# A minibinder against Sphaerotilus phosphoribosylanthranilate isomerase

Target sequence: MNLQLCVRDPAEAAWAVRAGAAGVEVMSAAPEVIRAVVTRLRLLRDGVVVGAGIGPLAAPTPSAVRQRVLRIADCGVDRVRVPVPARPSSVLLLTQLGQLAREGVPVTPVLRVPLDRGDGAAWAQRLSLATRQGFASVLLDARGTDAQGSDLWQQRVSPERLLGAFDGLRRMDVPVGLLAAPRRADLPQLLRWAPDEVVIDCGREDPREGRVVDAYQFDQWVAALKGFQAPASRSNGGLASAWA

Starting binder, 64 residues: MSSTEEAARALFENPRVRRLFRQLDPAPSEEQLLAKLMAIAEAVGTEGVRAILRELEEEEERER

Modelled complex:
């Protein structure tokens, strides 16, 4: 399991790597910020995985998506993250992204894990299609909000649905990442899922600086995961250096 | 022709689907496009294809 941290800028990225992160996810879609992070981390250490999203698009036409994906790829990231909405026509986007992936663009679709059990068939169909597109990796977004304050099990996806998704991707030899804002209580379940990459969103609000990294929380995740070996199926397939 | 092939043809004949794929670089040939749409129809089934077409029609109406 390779631990990655969501970061805003080069300073947070450098801190994360020194603190023990195997990679970072850049939360800005600004190419100048993304390039600055890549440049900083390449000088700091070899083999650090850098991911970045394409940001919001007002009109996500195929041309606009392609242009933004290529612009972000040109920043030198190892992963270009593209959210794939949970609507029927998004399979057309997924197919387009597959064409980019087969052309050698390091695009990773981000599939939001459904929060209720009613969407299981549509979820399975999108996941099945994703496994056949030639992506080097897939990222499952398990971040969610629940206004009722339900526990993690009830706020997010059934653990069985996520395990089924991981098993399906592993069966097809597709490396899988999990994007989450987990609690300490989630550690046993995270270890049962055993994703190839874990992208942690652990921030806190600062009245003066806005959202910043929660360094104490991240240090706890580094310590907790350092003591656990990945299963024998850990392939390094989630890291850029392992994809070659 | 199977029901999956009929569904893929319905996607292929849809003008908005053709416009979307024509914007790719390189744009797929008609044969390549039909193969992609066949893969979609196999993955989502005929009901899934109907849902796609309904969504595209609704989006087109909103854009006017």
């Amino acid at each position: 399991m390779n631990l990655q941290l969501c970061v805003r800028d080069p300073a947070e990225a450098a801190w994360a790597v020194r603190a023990g992160a195997a990679g970072v996810e850049v939360m800005s879609a600004a190419p100048e910020v993304i390039r600055a992070v890549v440049t900083r981390l390449r000088l700091l250490r070899d083999g650090v995985v850098v991911g970045a999203g394409i940001g919001p698009l007002a009109a996500p036409t195929p041309s606009a998506v392609r242009q933004r994906v290529l612009r972000i790829a040109d920043c030198g990231v190892d992963r270009v993250r593209v959210p794939v909405p949970a609507r029927p026509s998004s399979v057309l986007l997924l197919t387009q992204l597959g064409q980019l992936a087969r052309e050698g663009v390091p695009v990773t679709p981000v599939l939001r894990v459904p929060l209720d059990r009613g969407d299981g068939a549509a979820w399975a169909q999108r996941l099945s299609l994703a496994t056949r597109q030639g992506f080097a990796s897939v990222l499952l977004d398990a971040r969610g909000t629940d206004a009722q304050g339900s526990d993690l099990w009830q706020q997010r996806v059934s653990p069985e649905r996520l395990l089924g998704a991981f098993d399906g991707l592993r069966r097809m030899d597709v490396p899988v990442g999990l994007l989450a804002a987990p609690r300490r209580a989630d550690l046993p379940q995270l270890l049962r899922w055993a994703p190839d990459e874990v992208v942690i969103d652990c921030g806190r609000e600062d009245p003066r600086e806005g959202r910043v990294v929660d360094a104490y929380q991240f240090d706890q995740w580094v310590a907790a995961l350092k003591g656990f070996q990945a299963p024998a199926s850990r392939s390094n397939g989630g890291l850029a250096s392992a994809w070659a | 022709m199977s029901s999956t092939e009929e569904a893929a043809r319905a996607l292929f004949e849809n003008p908005r689907v053709r416009r979307l794929f024509r914007q790719l670089d390189p744009a797929p040939s008609e044969e390549q496009l039909l193969a992609k749409l066949m893969a979609i129809a196999e993955a989502v089934g005929t009901e899934g294809v109907r849902a796609i077409l309904r969504e595209l029609e609704e989006e087109e109406e909103r854009e006017r």

The site on the isomerase was mostly helical, with nonpolar Pro62, Pro88, Val91, Leu92 and Leu129 among glutamines and arginines. Binder helix 2 and the following loop lay against target Pro62, Arg66, Leu92 and Gln96. Binder helix 3 met target Thr95, Gln99, Gln125 and Leu129, while helix 4 covered the target stretch from Arg87 to Val91.

All structures, and the binding verdicts drawn from them, were computed rather than measured. Each round changed the best binder so far, called the parent sequence, and was judged against it.

## Helix 4 and the loop after helix 2

In round 1, Glu55Arg was predicted to impair binding. Binder Glu55 had rested against target Arg87 and Ser89, hydrogen bonding to the serine's backbone and side chain. The variant could not be placed reliably on the target. Arginine probably forfeited those bonds and brought a positive charge close to target Arg87.

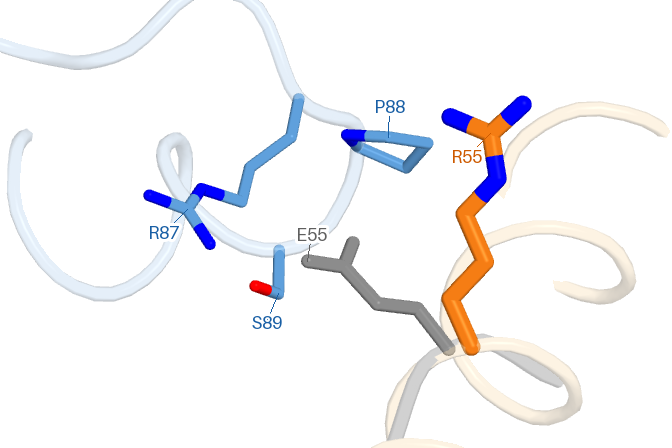
Glu55Arg, overlaid on the parent's pose near target Arg87, Pro88 and Ser89, with the old side chain gray, the new one orange and the target blue. Throughout, dashed lines are the polar contacts of just the one model drawn; the text follows the consensus of the predictions, so the two can differ.

Round 2 combined Ile52Gln with Glu55Gln, and the variant was expected to be a weaker binder. Binder Ile52 had sat against target Pro88, Ser89 and Val91. No dependable arrangement emerged, and either the loss of a nonpolar side chain or the loss of a negative charge could have been responsible.

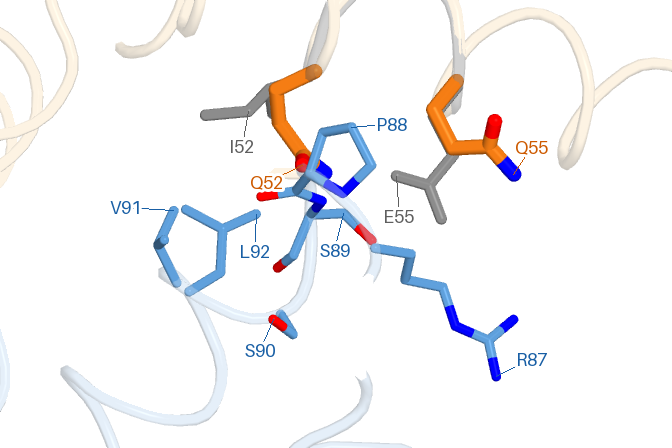
Ile52Gln and Glu55Gln, overlaid on the parent's pose beside target Arg87 through Leu92.

Leu24Met and Asp25Val, in round 3, were together predicted to improve binding. Binder Leu24 had touched target Gln96, whereas methionine reached Gln99 as well. Binder Val25 kept the backbone hydrogen bond to target Arg66 and also packed against that residue. Broader packing plausibly helped, though neither change could be credited alone. Both entered the parent sequence.

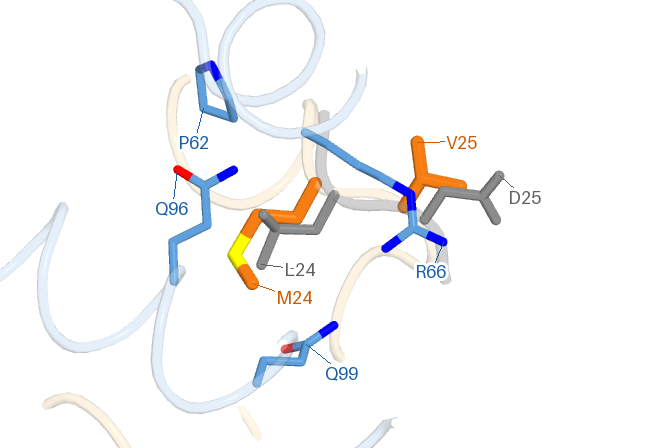
Leu24Met and Asp25Val with target Pro62, Arg66, Gln96 and Gln99.

## Helix 3, the loop and the Pro88 patch

Round 4 introduced Ala39Lys and Val44Arg, a pair predicted to be very harmful. Binder Ala39 had only grazed target Leu129, while Val44 had leaned on target Gln125 and hydrogen bonded to it through the binder backbone. The variant's placement was uncertain. Long, positive side chains may have fitted poorly on this partly nonpolar, arginine-rich surface.

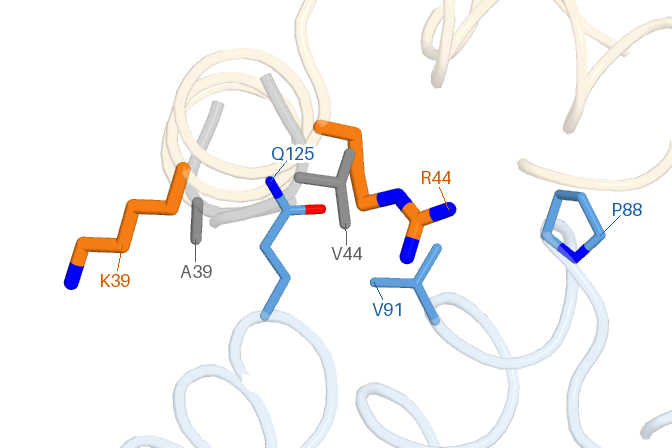
Ala39Lys and Val44Arg with target Pro88, Val91 and Gln125.

With Met24Gln and Ile52Ala, the round 5 variant was predicted to bind far more weakly. Binder Met24 had lain along target Gln96 and Gln99, and Ile52 against target Pro88, Ser89 and Val91. Both changes removed nonpolar surface, a possible cause, but there was no trustworthy complex to inspect and their effects could not be separated.

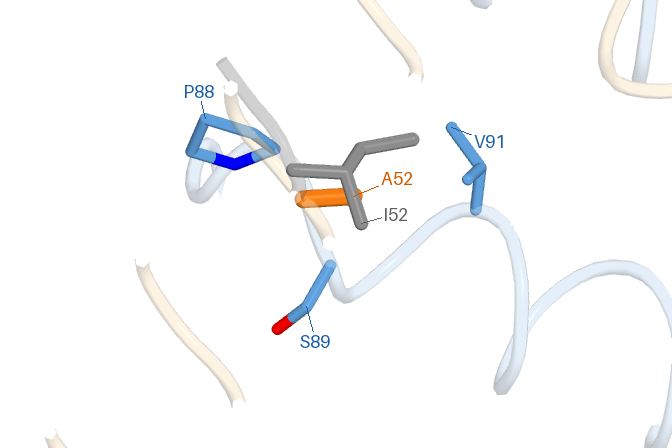
Ile52Ala beside target Pro88, Ser89 and Val91.

Round 6, Val25Gln with Ile52Met, was predicted to impair binding severely. Compact, branched side chains at target Arg66 and the Pro88 patch gave way to longer, flexible ones, which may have packed less well. The binder's position was again unresolved, and neither change could be singled out.

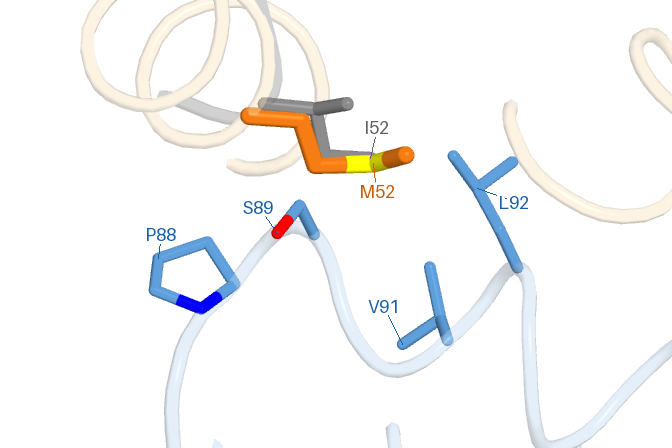
Ile52Met beside target Pro88, Ser89, Val91 and Leu92.

## Helix 2 at target Pro62

Gln23Glu was predicted to be harmful in round 7. Both glutamine and glutamate rested on target Pro62, so the contacts did not explain the difference.

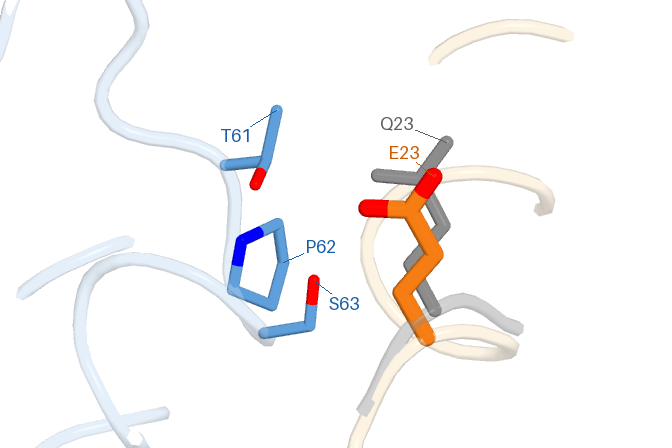
Gln23Glu near target Thr61, Pro62 and Ser63.

In round 8, Gln23Arg gave a variant expected to be a weaker binder. Where glutamine had packed against target Pro62, arginine only brushed Pro62 and Ser63. Taken with round 7, this suggested that neither charge suited the position as well as neutral glutamine.

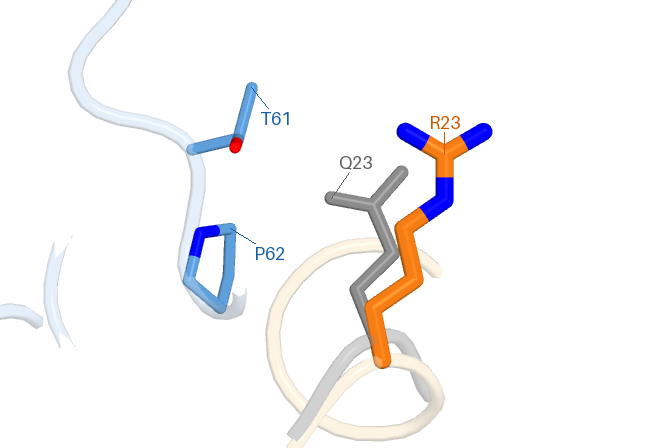
Gln23Arg near target Thr61 and Pro62.

Round 9 brought Leu20Met, which was predicted to leave binding essentially unchanged. In this parent sequence binder Leu20 touched target Pro62, and methionine also reached target Leu92. The added contact brought no evident benefit, so leucine stayed.

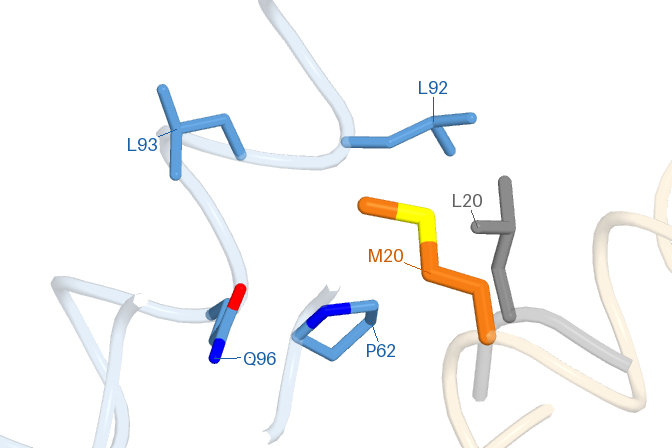
Leu20Met with target Pro62, Leu92, Leu93 and Gln96.

## Around target Pro88, Pro62 and Leu129

The round 10 variant, Ile52Val, was predicted to bind more tightly. Valine held on to target Pro88 and Ser89 but gave up Val91. Elsewhere, binder Ile40 came against target Val91 and Leu129, and binder Glu42 formed a salt bridge with target Arg132. Trimming one carbon while keeping a branched, nonpolar shape may have let helix 3 settle closer. Val52 joined Met24 and Val25 in the parent sequence.

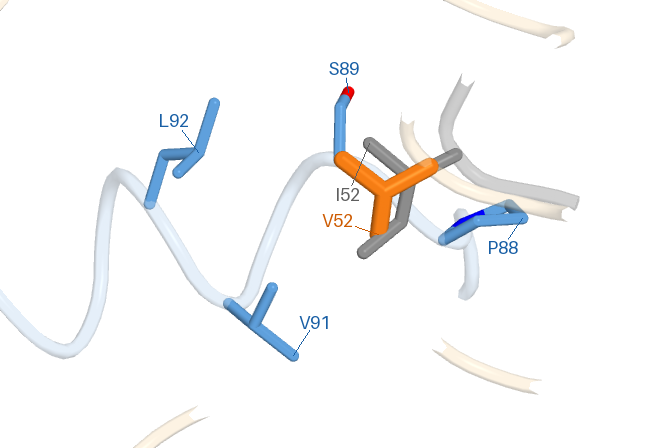
Ile52Val beside target Pro88, Ser89, Val91 and Leu92.

Round 11 repeated Gln23Glu on the new parent sequence, and it was again predicted to impair binding. The contact with target Pro62 survived, but distant binder Glu55 stopped packing against target Ser89. How that loss related to the change was unclear.

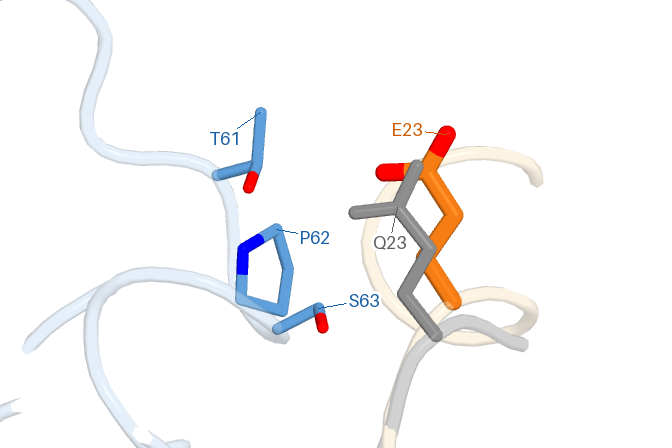
Gln23Glu with target Thr61, Pro62 and Ser63.

Ala43Asp, in round 12, was expected to make a much weaker binder. Aspartate kept alanine's contact with target Leu129 and added a salt bridge to target Arg132. However, binder Ile40 left target Leu129, binder Lys36 left target Thr95, and binder Val25 lost its backbone hydrogen bond to target Arg66. A charge pressed against leucine may have shifted the binder, costing more than the salt bridge returned.

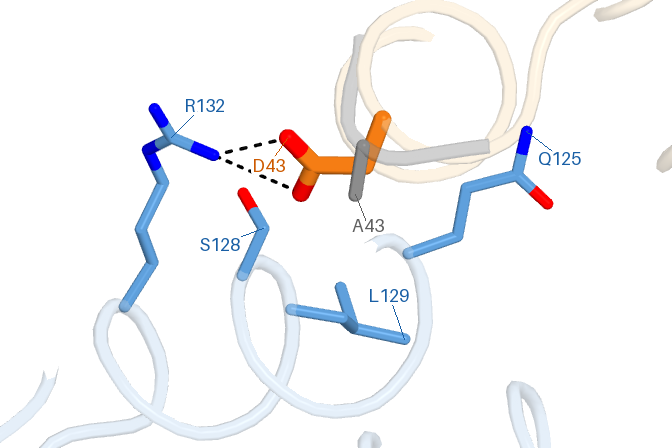
Ala43Asp among target Gln125, Ser128, Leu129 and Arg132.

Round 13 paired Gln23Tyr with Glu55Tyr, and the variant was predicted to bind much more weakly. Binder Gln23 had touched target Pro62, while Glu55 by now had a salt bridge to target Arg87 alongside its hydrogen bonds to target Ser89. No reliable complex was obtained. Losing the carboxylate was a plausible cause, although a bulky ring at position 23 could also have contributed.

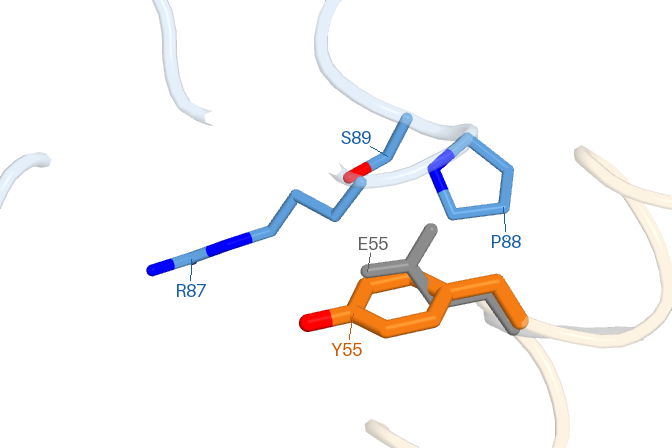
Glu55Tyr near target Arg87, Pro88 and Ser89.

In round 14, Val44Thr was predicted to be very harmful. Threonine retained the backbone hydrogen bond to target Gln125 but packed against target Val91 instead of Gln125. Binder Val25 also lost its backbone bond to target Arg66. Since threonine and valine are similar in shape, the polar hydroxyl was the likely difficulty.

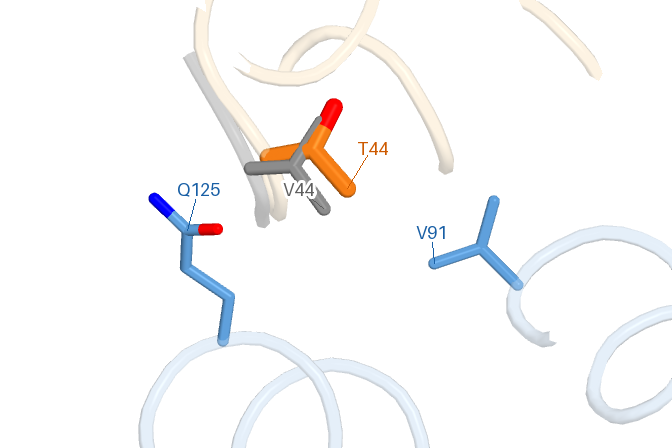
Val44Thr with target Val91 and Gln125.

## Along the target helix from Leu92 to Arg102

Leu20Phe, in round 15, was predicted to improve binding greatly. Leucine had touched target Pro62, whereas phenylalanine spanned target Pro62, Leu92 and Gln96. Methionine had also reached Leu92 without benefit, so the broad, rigid ring and its reach to Gln96 probably mattered. Phe20 was carried into the parent sequence.

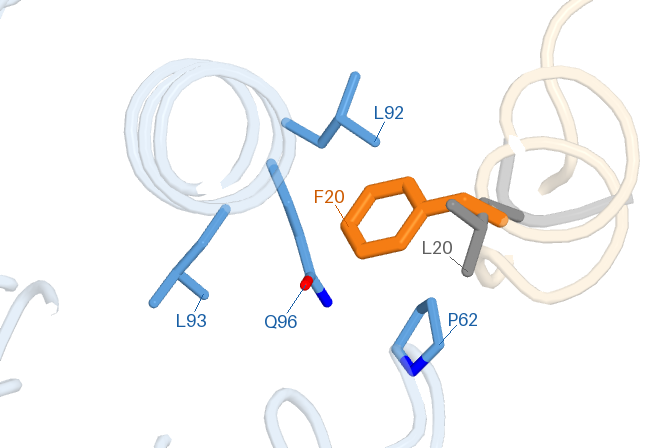
Leu20Phe with target Pro62, Leu92, Leu93 and Gln96.

Round 16 made the change Lys36His, which was predicted to be harmless but no help. Histidine kept lysine's contact with target Thr95, lost its hydrogen bond to target Gln99 and removed the like-charge pairing with target Arg102. The loss and the relief may have cancelled out, and lysine was retained.

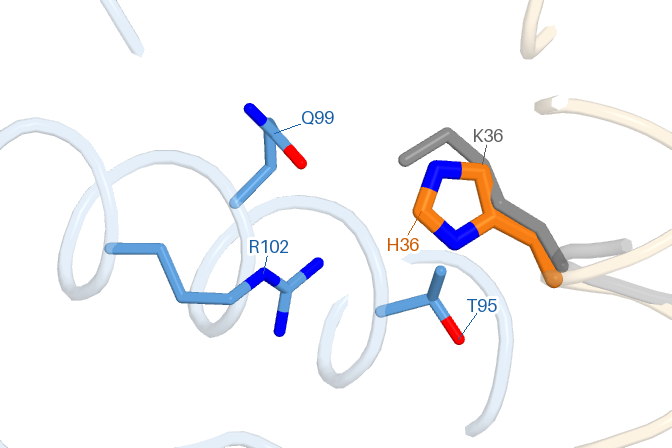
Lys36His near target Thr95, Gln99 and Arg102.

With Met24Phe and Ala43Gly, the round 17 variant was predicted to bind more weakly. Binder Phe24 kept target Gln96 and exchanged Gln99 for Pro62, Arg66 and Leu100. Binder Phe20 gained target Leu93, binder Phe21 moved from target Thr95 to Gln96, and binder Lys36 gained a hydrogen bond to that glutamine. Glycine, however, merely skimmed target Ser128 and Leu129, where alanine had packed. That loss, or glycine's tendency to loosen helices, may have outweighed the gains, but the changes were not tested apart. Neither was kept.

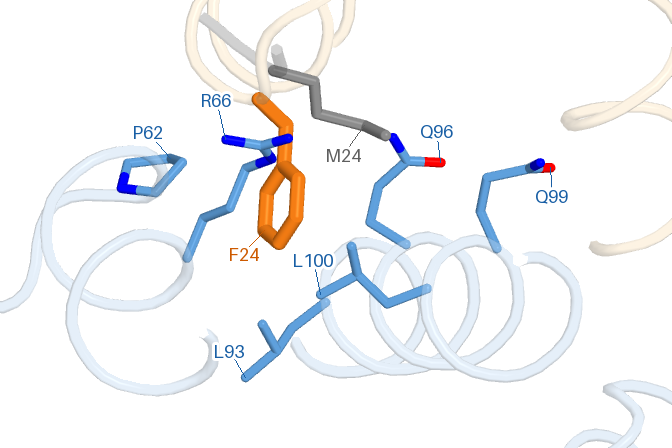
Met24Phe among target Pro62, Arg66, Leu93, Gln96, Gln99 and Leu100.

## The whole interface

The best design carried Leu20Phe, Leu24Met, Asp25Val and Ile52Val. It was predicted to bind far more tightly than the starting binder, and its interface was modelled with confidence.

Final binder: MSSTEEAARALFENPRVRRFFRQMVPAPSEEQLLAKLMAIAEAVGTEGVRAVLRELEEEEERER

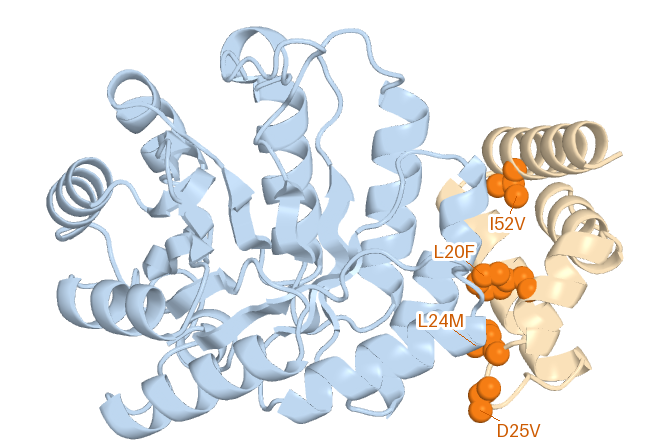
The final complex, with the target pale blue, the binder pale orange and the side chains that differ from the start as orange spheres.

Against this target, the predictions favored well-fitted nonpolar packing supported by polar contacts. On binder helix 2, that meant an aromatic ring at position 20 across target Pro62, Leu92 and Gln96, beside the unvaried binder Phe21, and neutral glutamine at 23. In the loop, methionine at 24 and valine at 25 were favored as a pair. Helix 3 fared best with alanine at 43 and valine at 44, while binder Ile40 covered target Val91 and Leu129; position 36 accepted lysine or histidine. On helix 4, the preference was for valine at 52 against target Pro88 and glutamate at 55 facing target Arg87 and Ser89, with binder Glu59 also pairing with that arginine.

The predictions argued against a charge at binder position 23, aspartate at 43, a polar side chain at 44 and replacing the glutamate at 55. Even beside the target's arginines, they did not favor a new salt bridge that came at the expense of existing packing.